Side-chain edits in a minibinder against a clostridial OmpR/PhoB-type domain-containing protein

Target sequence: MFDITSDKVYVKTFGGFDLYYQGELIYFSSSKAKELLAILVDWSGKEVTLSHLAEILNEGERDETAAKQAVHLAWHRLKQTLKKYGIEKIVVKGRGTYAINKEAVVCDSYDMVRQVQGASNFFVGEYMPEYSWAEVTLSNLIRDYFEEGES

Starting binder, 92 residues: DDEELKKILVELADLLLKFLKDNGLTREYKILKTQKKRYKRRMREALGLLRIYYYNKDGGRRARKRITQANKVFLEVIKLAARVIIKAKRKQ

Predicted starting complex, target first:
């Protein structure tokens, strides 16, 4: 249950990728902006380079310059959405890098990886099903789930 | 052949689902069942893309990458399920 008085953003990844802030579902008008944020969440606070984002977000684009510009556009749109809800703090940008700010979010998959008691009860075998690139993390979560059951 | 590999992996998963159910491993049964449905959907989509992008090298590359990834993930889940069944049998 969301703590609607919390200043943290809730990030749901099991069964679908969505964000909630103070009880409100965050609406993304740009699917590429939403996907960019999902990539940052998947990297769990690690810095993602512009080149990596371009590669993941624009799978199949041969023109590297066009792919990087698409990332800049998606980033701009993402920041506008976050600003609308007053939650820009959940992302950080460095010199040519982008990351989720883990201190500003509560995330179901992060809690499961940290082995927070009861976190795996919300895992039903789906993680960010919208995004094909998420299958690597899904595989790791399934492994953790099976190994937990063996204890 | 991608279709033949898909058929083999699905048949293997069906066998393991029977063993999981027969050994009361409901938790793992539900996960493997979900992964089988997801795998079939992912492969249907990726093989469809391969046919649509018959003359487009970049589209074909994307479809091949998705096929490879789907097979890898599903095979890993199959291996995990087999391991759990073996361990359950040893406890008996």
């Amino acid at each position: 249950m969301f703590d609607i008085t919390s200043d943290k953003v809730y990030v749901k990844t099991f069964g679908g990728f969505d964000l909630y802030y103070q009880g409100e579902l965050i609406y993304f008008s740009s699917s590429k902006a939403k996907e960019l944020l999902a990539i940052l969440v998947d990297w769990s606070g690690k810095e993602v380079t512009l080149s990596h984002l371009a590669e993941i977000l624009n799978e199949g684009e041969r023109d590297e310059t066009a792919a990087k510009q698409a990332v800049h556009l998606a980033w701009h749109r993402l920041k506008q959405t976050l600003k609308k809800y007053g939650i820009e703090k959940i992302v950080v940008k460095g010199r040519g890098t982008y990351a989720i700010n883990k201190e500003a979010v509560v995330c179901d998959s992060y809690d499961m990886v940290r082995q927070v008691q009861g976190a795996s009860n919300f895992f039903v075998g789906e993680y960010m099903p919208e995004y094909s690139w998420a299958e690597v993390t899904l595989s790791n979560l399934i492994r953790d789930y099976f190994e937990e059951g063996e204890s | 052949d991608d279709e033949e590999l898909k058929k083999i992996l699905v048949e293997l998963a069906d066998l393991l689902l029977k063993f999981l159910k027969d050994n009361g491993l409901t938790r793992e049964y539900k996960i493997l069942k979900t992964q089988k449905k997801r795998y079939k959907r992912r492969m249907r989509e990726a093989l469809g893309l391969l046919r649509i992008y018959y003359y487009n090298k970049d589209g074909g590359r994307r479809a091949r990458k998705r096929i490879t990834q789907a097979n890898k993930v599903f095979l890993e889940v199959i291996k995990l399920a087999a391991r759990v069944i073996i361990k359950a049998k040893r406890k008996q």

The site combined a hydrophobic patch on the target (F123, I142, Y145, F146) with largely acidic surroundings (E59, E126, E135, E150). The binder's second and third helices faced it. All outcomes and structures described here came from computational prediction, and none was measured. Each variant was made from the parent, meaning the best design so far, and compared with it. Edited positions always belong to the binder.

1. The edits were R to V at positions 38 and 62. R38 had touched target L138 and formed a salt bridge with E135, while binder R62 lay against target E59. The predicted effect was positive, and the variant became the parent. V38 only grazed target E126 and E135, and V62 still met E59. Shorter side chains may have eased crowding among the binder's many positive charges.

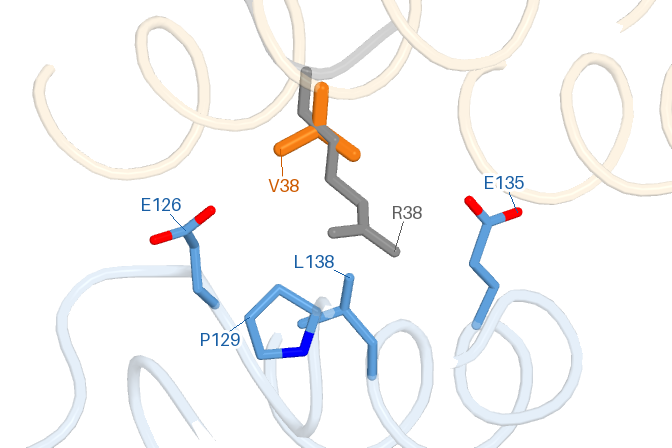
R to V at position 38, with the old side chain gray, the new one orange and target E126, P129, E135 and L138 blue. Each close-up shows one of several predicted models, with close polar atoms joined by dashes; the text goes by what most predictions agree on, which may be fewer bonds.

2. This variant combined E to F at position 28, L to V at 32 and G to R at 59. Only E28 had steadily touched the target, at F146. The edits were predicted to be very damaging. No reliable pose emerged, leaving the cause unclear.

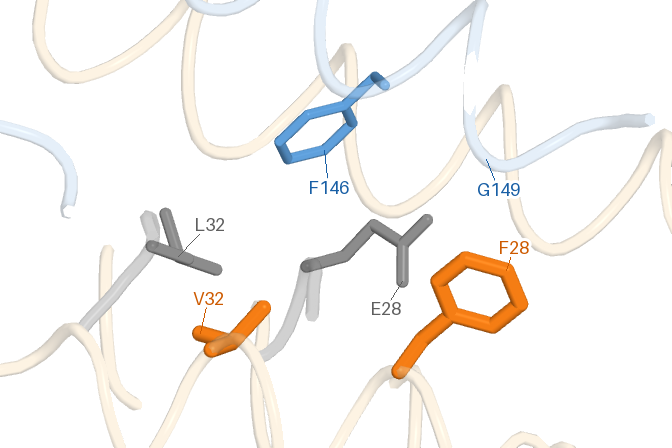
E to F at position 28 and L to V at 32, overlaid on the parent's pose near target F146 and G149.

3. The edits were R to H at position 42, L to W at 80 and K to M at 87. R42 and K87 had paired with target E135 and E150 respectively, and L80 sat against target I142, R143 and F146. Predicted binding was much weaker, and the binder's placement uncertain. Lost charge pairing or an oversized ring could have been responsible.

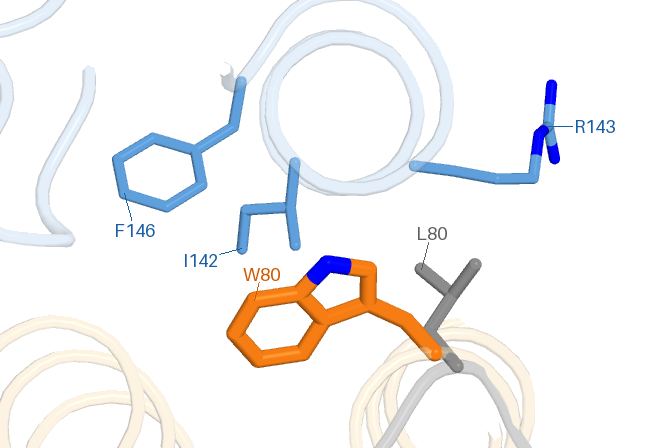
L to W at position 80, with target I142, R143 and F146.

4. R to K at position 66 came with V to H at 73 and L to V at 80. R66 had paired with target E59, V73 touched target E135, and L80 covered part of the hydrophobic patch. The predicted effect was strongly negative, with no dependable pose. Valine may have fallen short of the patch, or histidine fitted poorly.

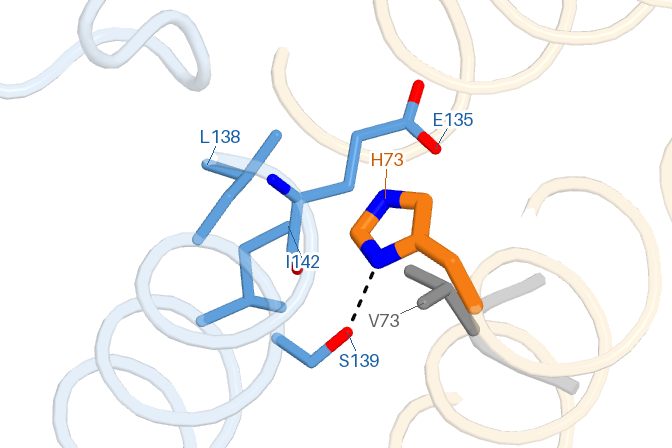
V to H at position 73, with target E135, L138, S139 and I142.

5. The edits were M to Q at position 43, which had no steady target contact, and V to R at 62, which touched target E59. The variant was predicted to bind more weakly. The restored arginine also touched E59, so the contacts did not explain the difference.

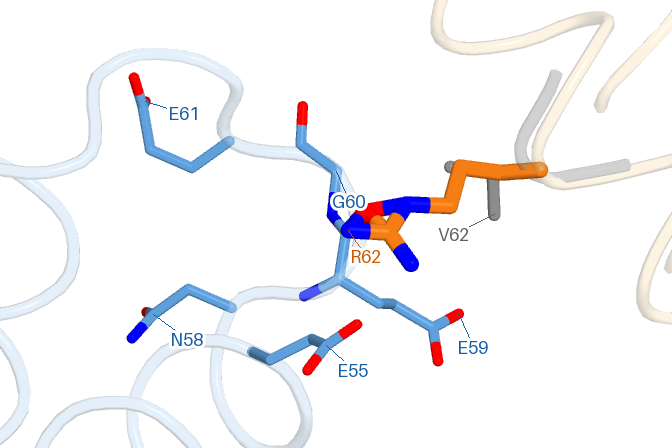
V to R at position 62, with target N58, E59, G60 and E61.

6. This variant changed K to R at positions 65 and 87. K65 had brushed target E59, and K87 paired with target E150. The edits were predicted to be tolerated, without clear gain, and the parent stayed. R65 formed a salt bridge with E59, R87 kept its partner, and binder Q69 gained a hydrogen bond to target E135. Such polar contacts may have added little because water competes for them.

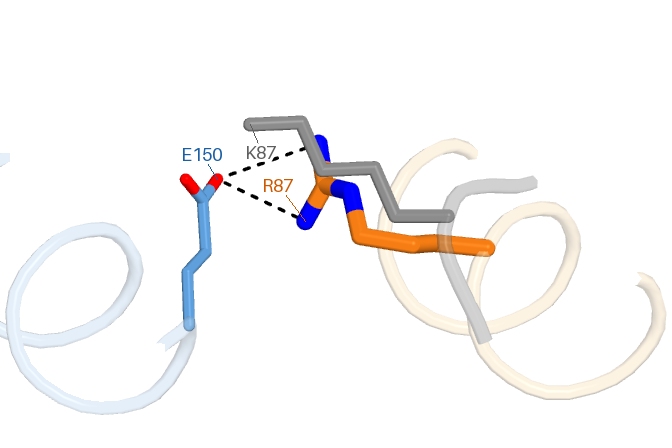
K to R at position 87, with target E150.

7. The edits were V to R at positions 62 and 73, which had rested on target E59 and E135 respectively. They were predicted to be highly damaging, and the binder could not be placed reliably. Despite the nearby acid, position 73 may have lacked room for arginine, although its effect was not isolated.

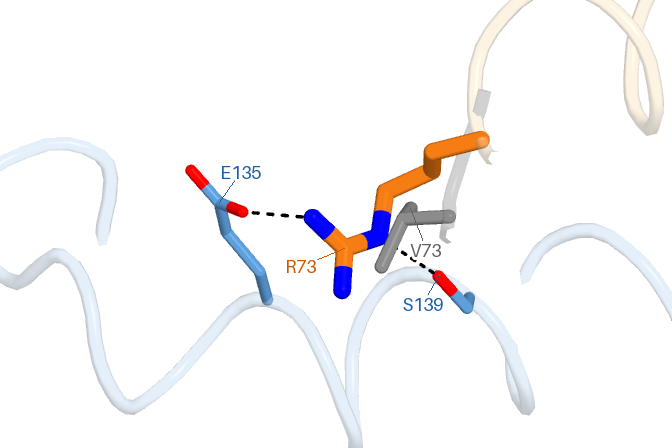
V to R at position 73, with target E135 and S139.

8. Q to L at position 35 accompanied V to K at 62 and K to N at 65. Q35 had touched target I142 and hydrogen-bonded to the G125 backbone, while the other two lay by target E59. Much weaker binding was predicted. L35 met target G125, L138 and I142, K62 stayed on E59, and N65 had no steady partner. Binder I31 lost target I142, and binder D58 lost its salt bridge with target R62, suggesting an unfavorable shift across the interface.

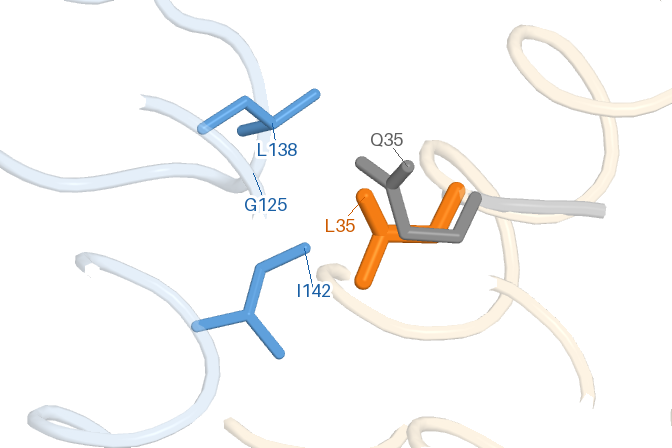
Q to L at position 35, with target G125, L138 and I142.

9. The edits were L to F at position 80, on target I142, R143 and F146, and K to M at 91, which skimmed target E150. The predicted effect was negative. F80 kept the same neighbors, while M91 made no lasting contact. The rigid ring may have fitted less well, or the lost charge mattered.

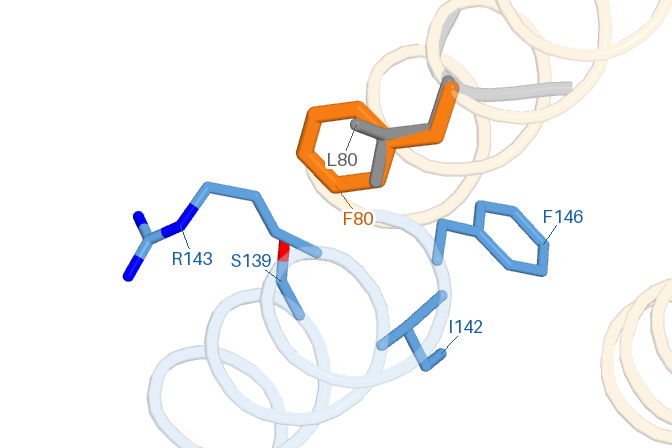
L to F at position 80, with target S139, I142, R143 and F146.

10. This variant carried Q to W at position 35 and V to Y at 73. Q35 had contacted target G125 and I142, and V73 target E135. It was predicted to bind far more weakly and had no trustworthy pose. The large aromatics plausibly held the helices off the target.

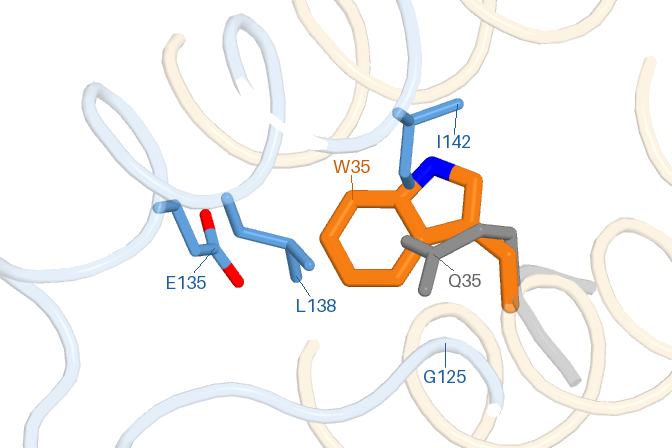
Q to W at position 35, with target G125, E135, L138 and I142.

11. The edits were R to L at position 42, A to Q at 70 and L to Y at 80. R42 had bonded to target E135 and the P129 backbone, A70 just reached E135, and L80 lay on the hydrophobic patch. The combination was predicted to be severely damaging, leaving the pose unresolved. Leucine cannot make arginine's polar bonds, and added bulk at the other positions may have contributed.

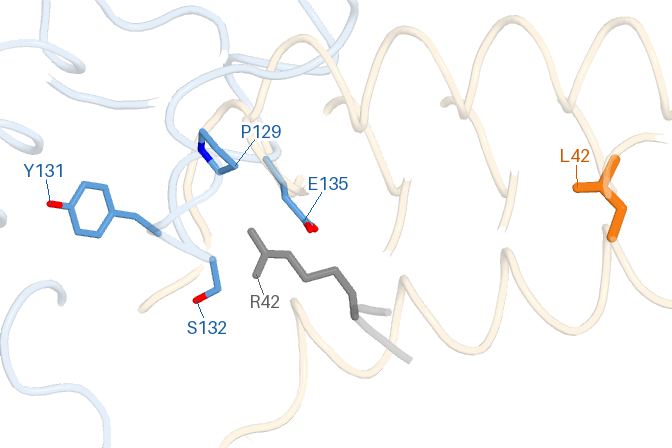
R to L at position 42, overlaid on the parent's pose near target P129, Y131, S132 and E135.

12. The edits were R to K at position 27, E to F at 28 and Q to A at 35. R27 had hydrogen-bonded to target Y145 and paired with E148, E28 touched target F146, and Q35 contacted target G125 and I142. The variant was predicted to bind much more tightly and became the parent. K27 rested on Y145, F28 covered target F146 and G149, and A35 grazed I142. Binder Q69 gained a hydrogen bond to target E135, and binder V73 reached target S139. An aromatic probably suited F146 better than an acid, and alanine may have allowed closer seating. F28 had also appeared in variant 2, so the accompanying edits mattered.

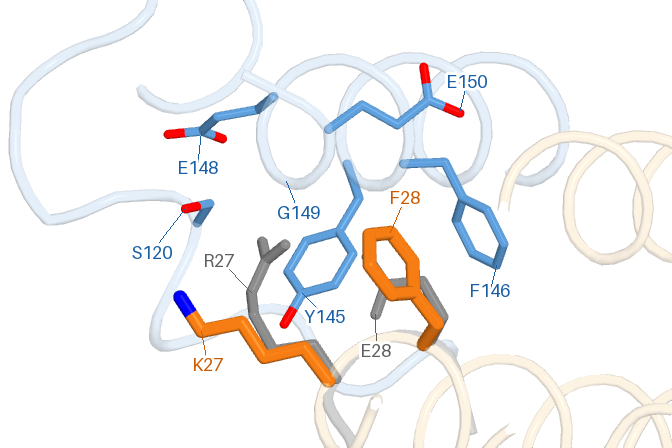
R to K at position 27 and E to F at 28, with target Y145, F146, E148 and G149.

13. F to Y at position 28 came with I to V at 31 and R to K at 66. F28 had touched target F146 and G149, I31 the hydrophobic patch and target V124, and R66 target E59 and S132. The predicted effect was negative. Y28 added a hydrogen bond to the G149 backbone, but V31 lost target F123 and V124, and K66 kept its polar bonds without nestling against S132. Binder K65, V73 and V84 also lost contacts, perhaps reflecting looser seating of the third helix.

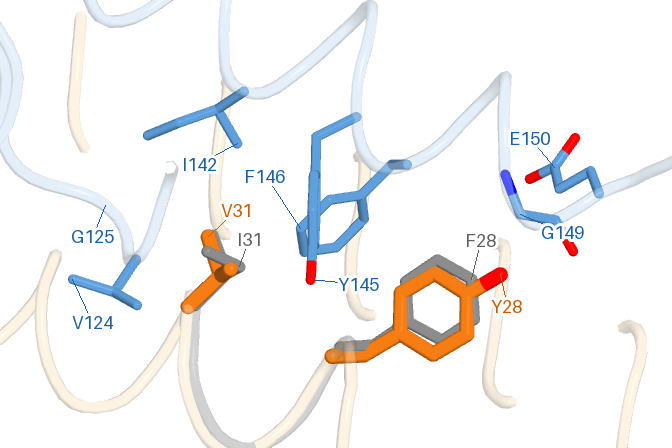
I to V at position 31 and F to Y at 28, with target V124, I142, Y145, F146 and G149.

14. The edits were I to V at position 31, on the hydrophobic patch, and L to V at 32, which had no regular target partner. They were predicted to be advantageous and were carried forward. V31 kept target V124, I142 and Y145 but lost F123 and F146, which V32 now brushed. The contacts offered no clear reason for the gain. Since variant 13 shared V31, its setback probably depended on its other edits or on the absence of V32.

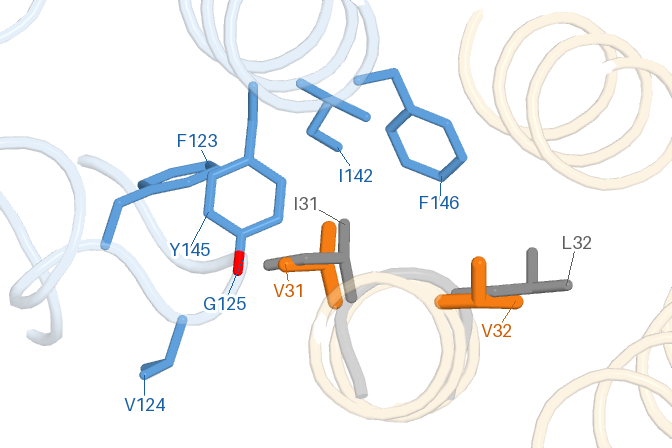
I to V at position 31 and L to V at 32, with target F123, V124, I142, Y145 and F146.

15. This variant combined T to I at position 34, V to A at 38 and R to M at 41. All three had contacted target E126, R41 through a salt bridge, and T34 and R41 hydrogen-bonded to the target backbone at V124 and P129 respectively. The predicted effect was strongly negative. I34 still touched target G125 and E126, but A38 and M41 disengaged. Losing the polar anchors on this loop was a likely cause.

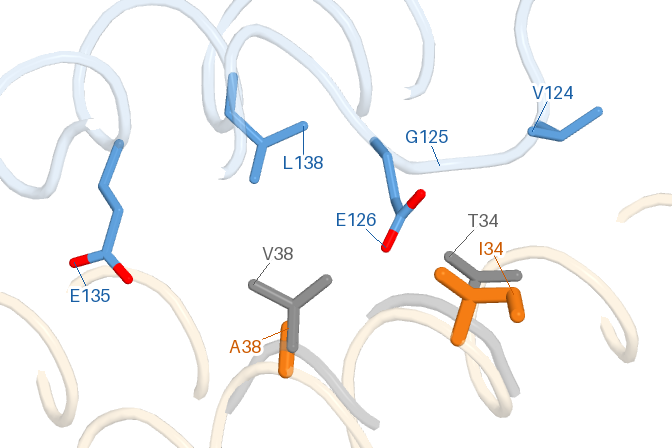
T to I at position 34 and V to A at 38, with target V124, G125 and E126.

16. The edits were V to I at position 31, K to R at 37 and Q to E at 69. V31 had touched target V124, I142 and Y145, K37 grazed target E126, and Q69 lay on target E135 and hydrogen-bonded to the S132 backbone. Weaker binding was predicted. I31 regained target F123 and F146, and R37 paired with E126, but E69 lost the backbone bond, and binder R41 and R66 also lost hydrogen bonds. Repulsion between E69 and target E135 may have outweighed the gains.

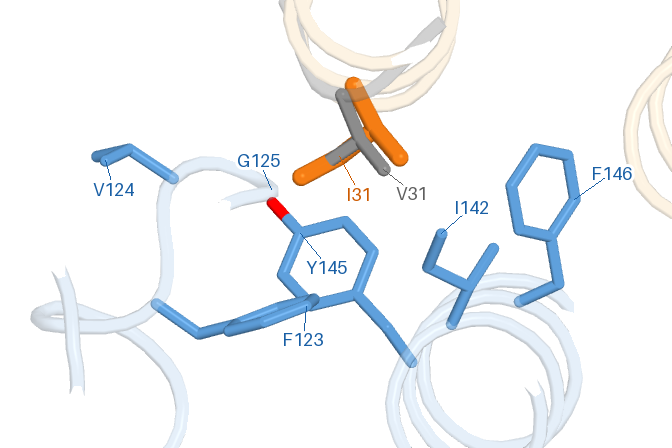
V to I at position 31, with target F123, V124, I142, Y145 and F146.

17. F to W at position 28 accompanied R to L at 41 and Q to M at 69. F28 had met target F146 and G149, R41 target E126 and P129, and Q69 target S132 and E135. The edits were predicted to be very damaging. The binder adopted a different pose, in which none of the new residues steadily touched the target, possibly because several anchors had changed at once.

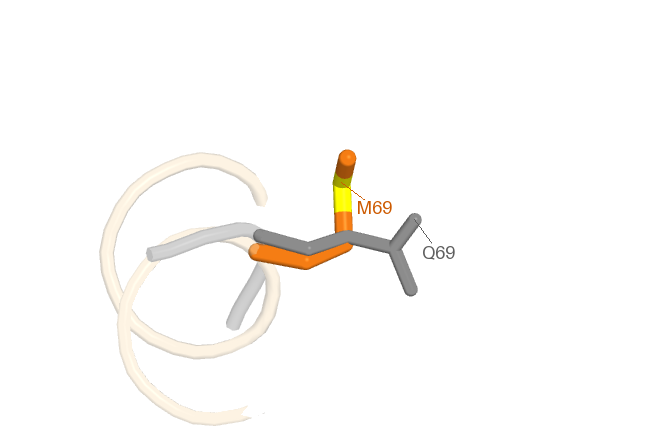
Q to M at position 69, with the parent overlaid on the variant's pose.

18. The edits were K to R at position 37, beside target E126, and L to N at 80, on target I142, R143 and F146. The variant was predicted to bind much more weakly. R37 formed a salt bridge with E126, but N80 retained only F146. Binder V31 lost target I142, and binder R66 and Q69 lost their hydrogen bonds to target S132. A polar amide was probably a poor cover for the hydrophobic patch.

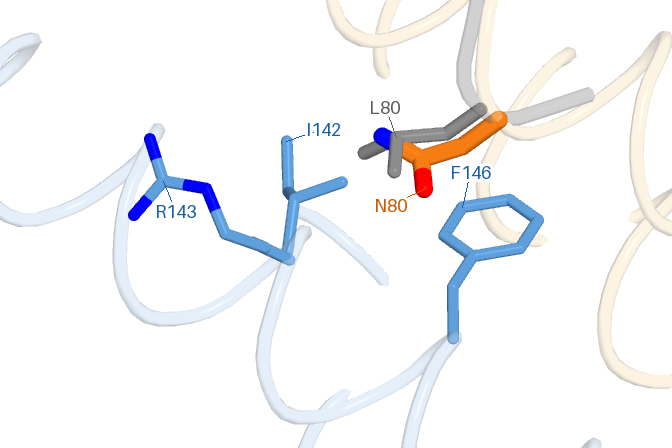
L to N at position 80, with target I142, R143 and F146.

The best design overall was variant 14: DDEELKKILVELADLLLKFLKDNGLTKFYKVVKTAKKVYKRRMREALGLLRIYYYNKDGGRVARKRITQANKVFLEVIKLAARVIIKAKRKQ

It differed from the start by K27, F28, V31, V32, A35, V38 and V62. It was predicted to bind much more tightly than the starting binder, with a confidently modelled interface.

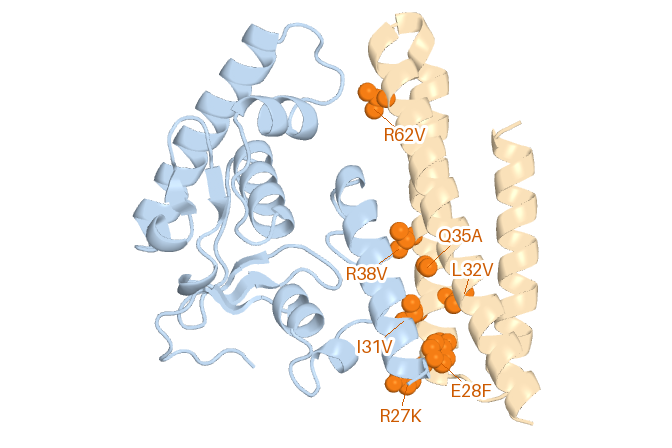
The final complex, with the target pale blue, the binder pale orange and side chains that differ from the start as orange spheres.

The predictions favored nonpolar cover of moderate size over target I142, Y145 and F146, supplied by binder F28, V31, V77, L80 and V84, with small residues at binder positions 35, 38, 62 and 73. Around it, they favored hydrogen bonds from binder T34, R41, R42 and Q69 to the target backbone. Binder R41, R42 and R66 paired with target E126, E135 and E59 respectively, binder R83 and K87 with target E150, and binder D58 and E76 with target R62 and R143.

The predictions disfavored variants with bulky replacements at binder positions 35 or 73, any tested substitute for L80, an acid at 69, or loss of arginine at 41 or 42. Extra salt bridges brought no dependable gain. Because every variant combined edits, these preferences for individual positions remained inferences.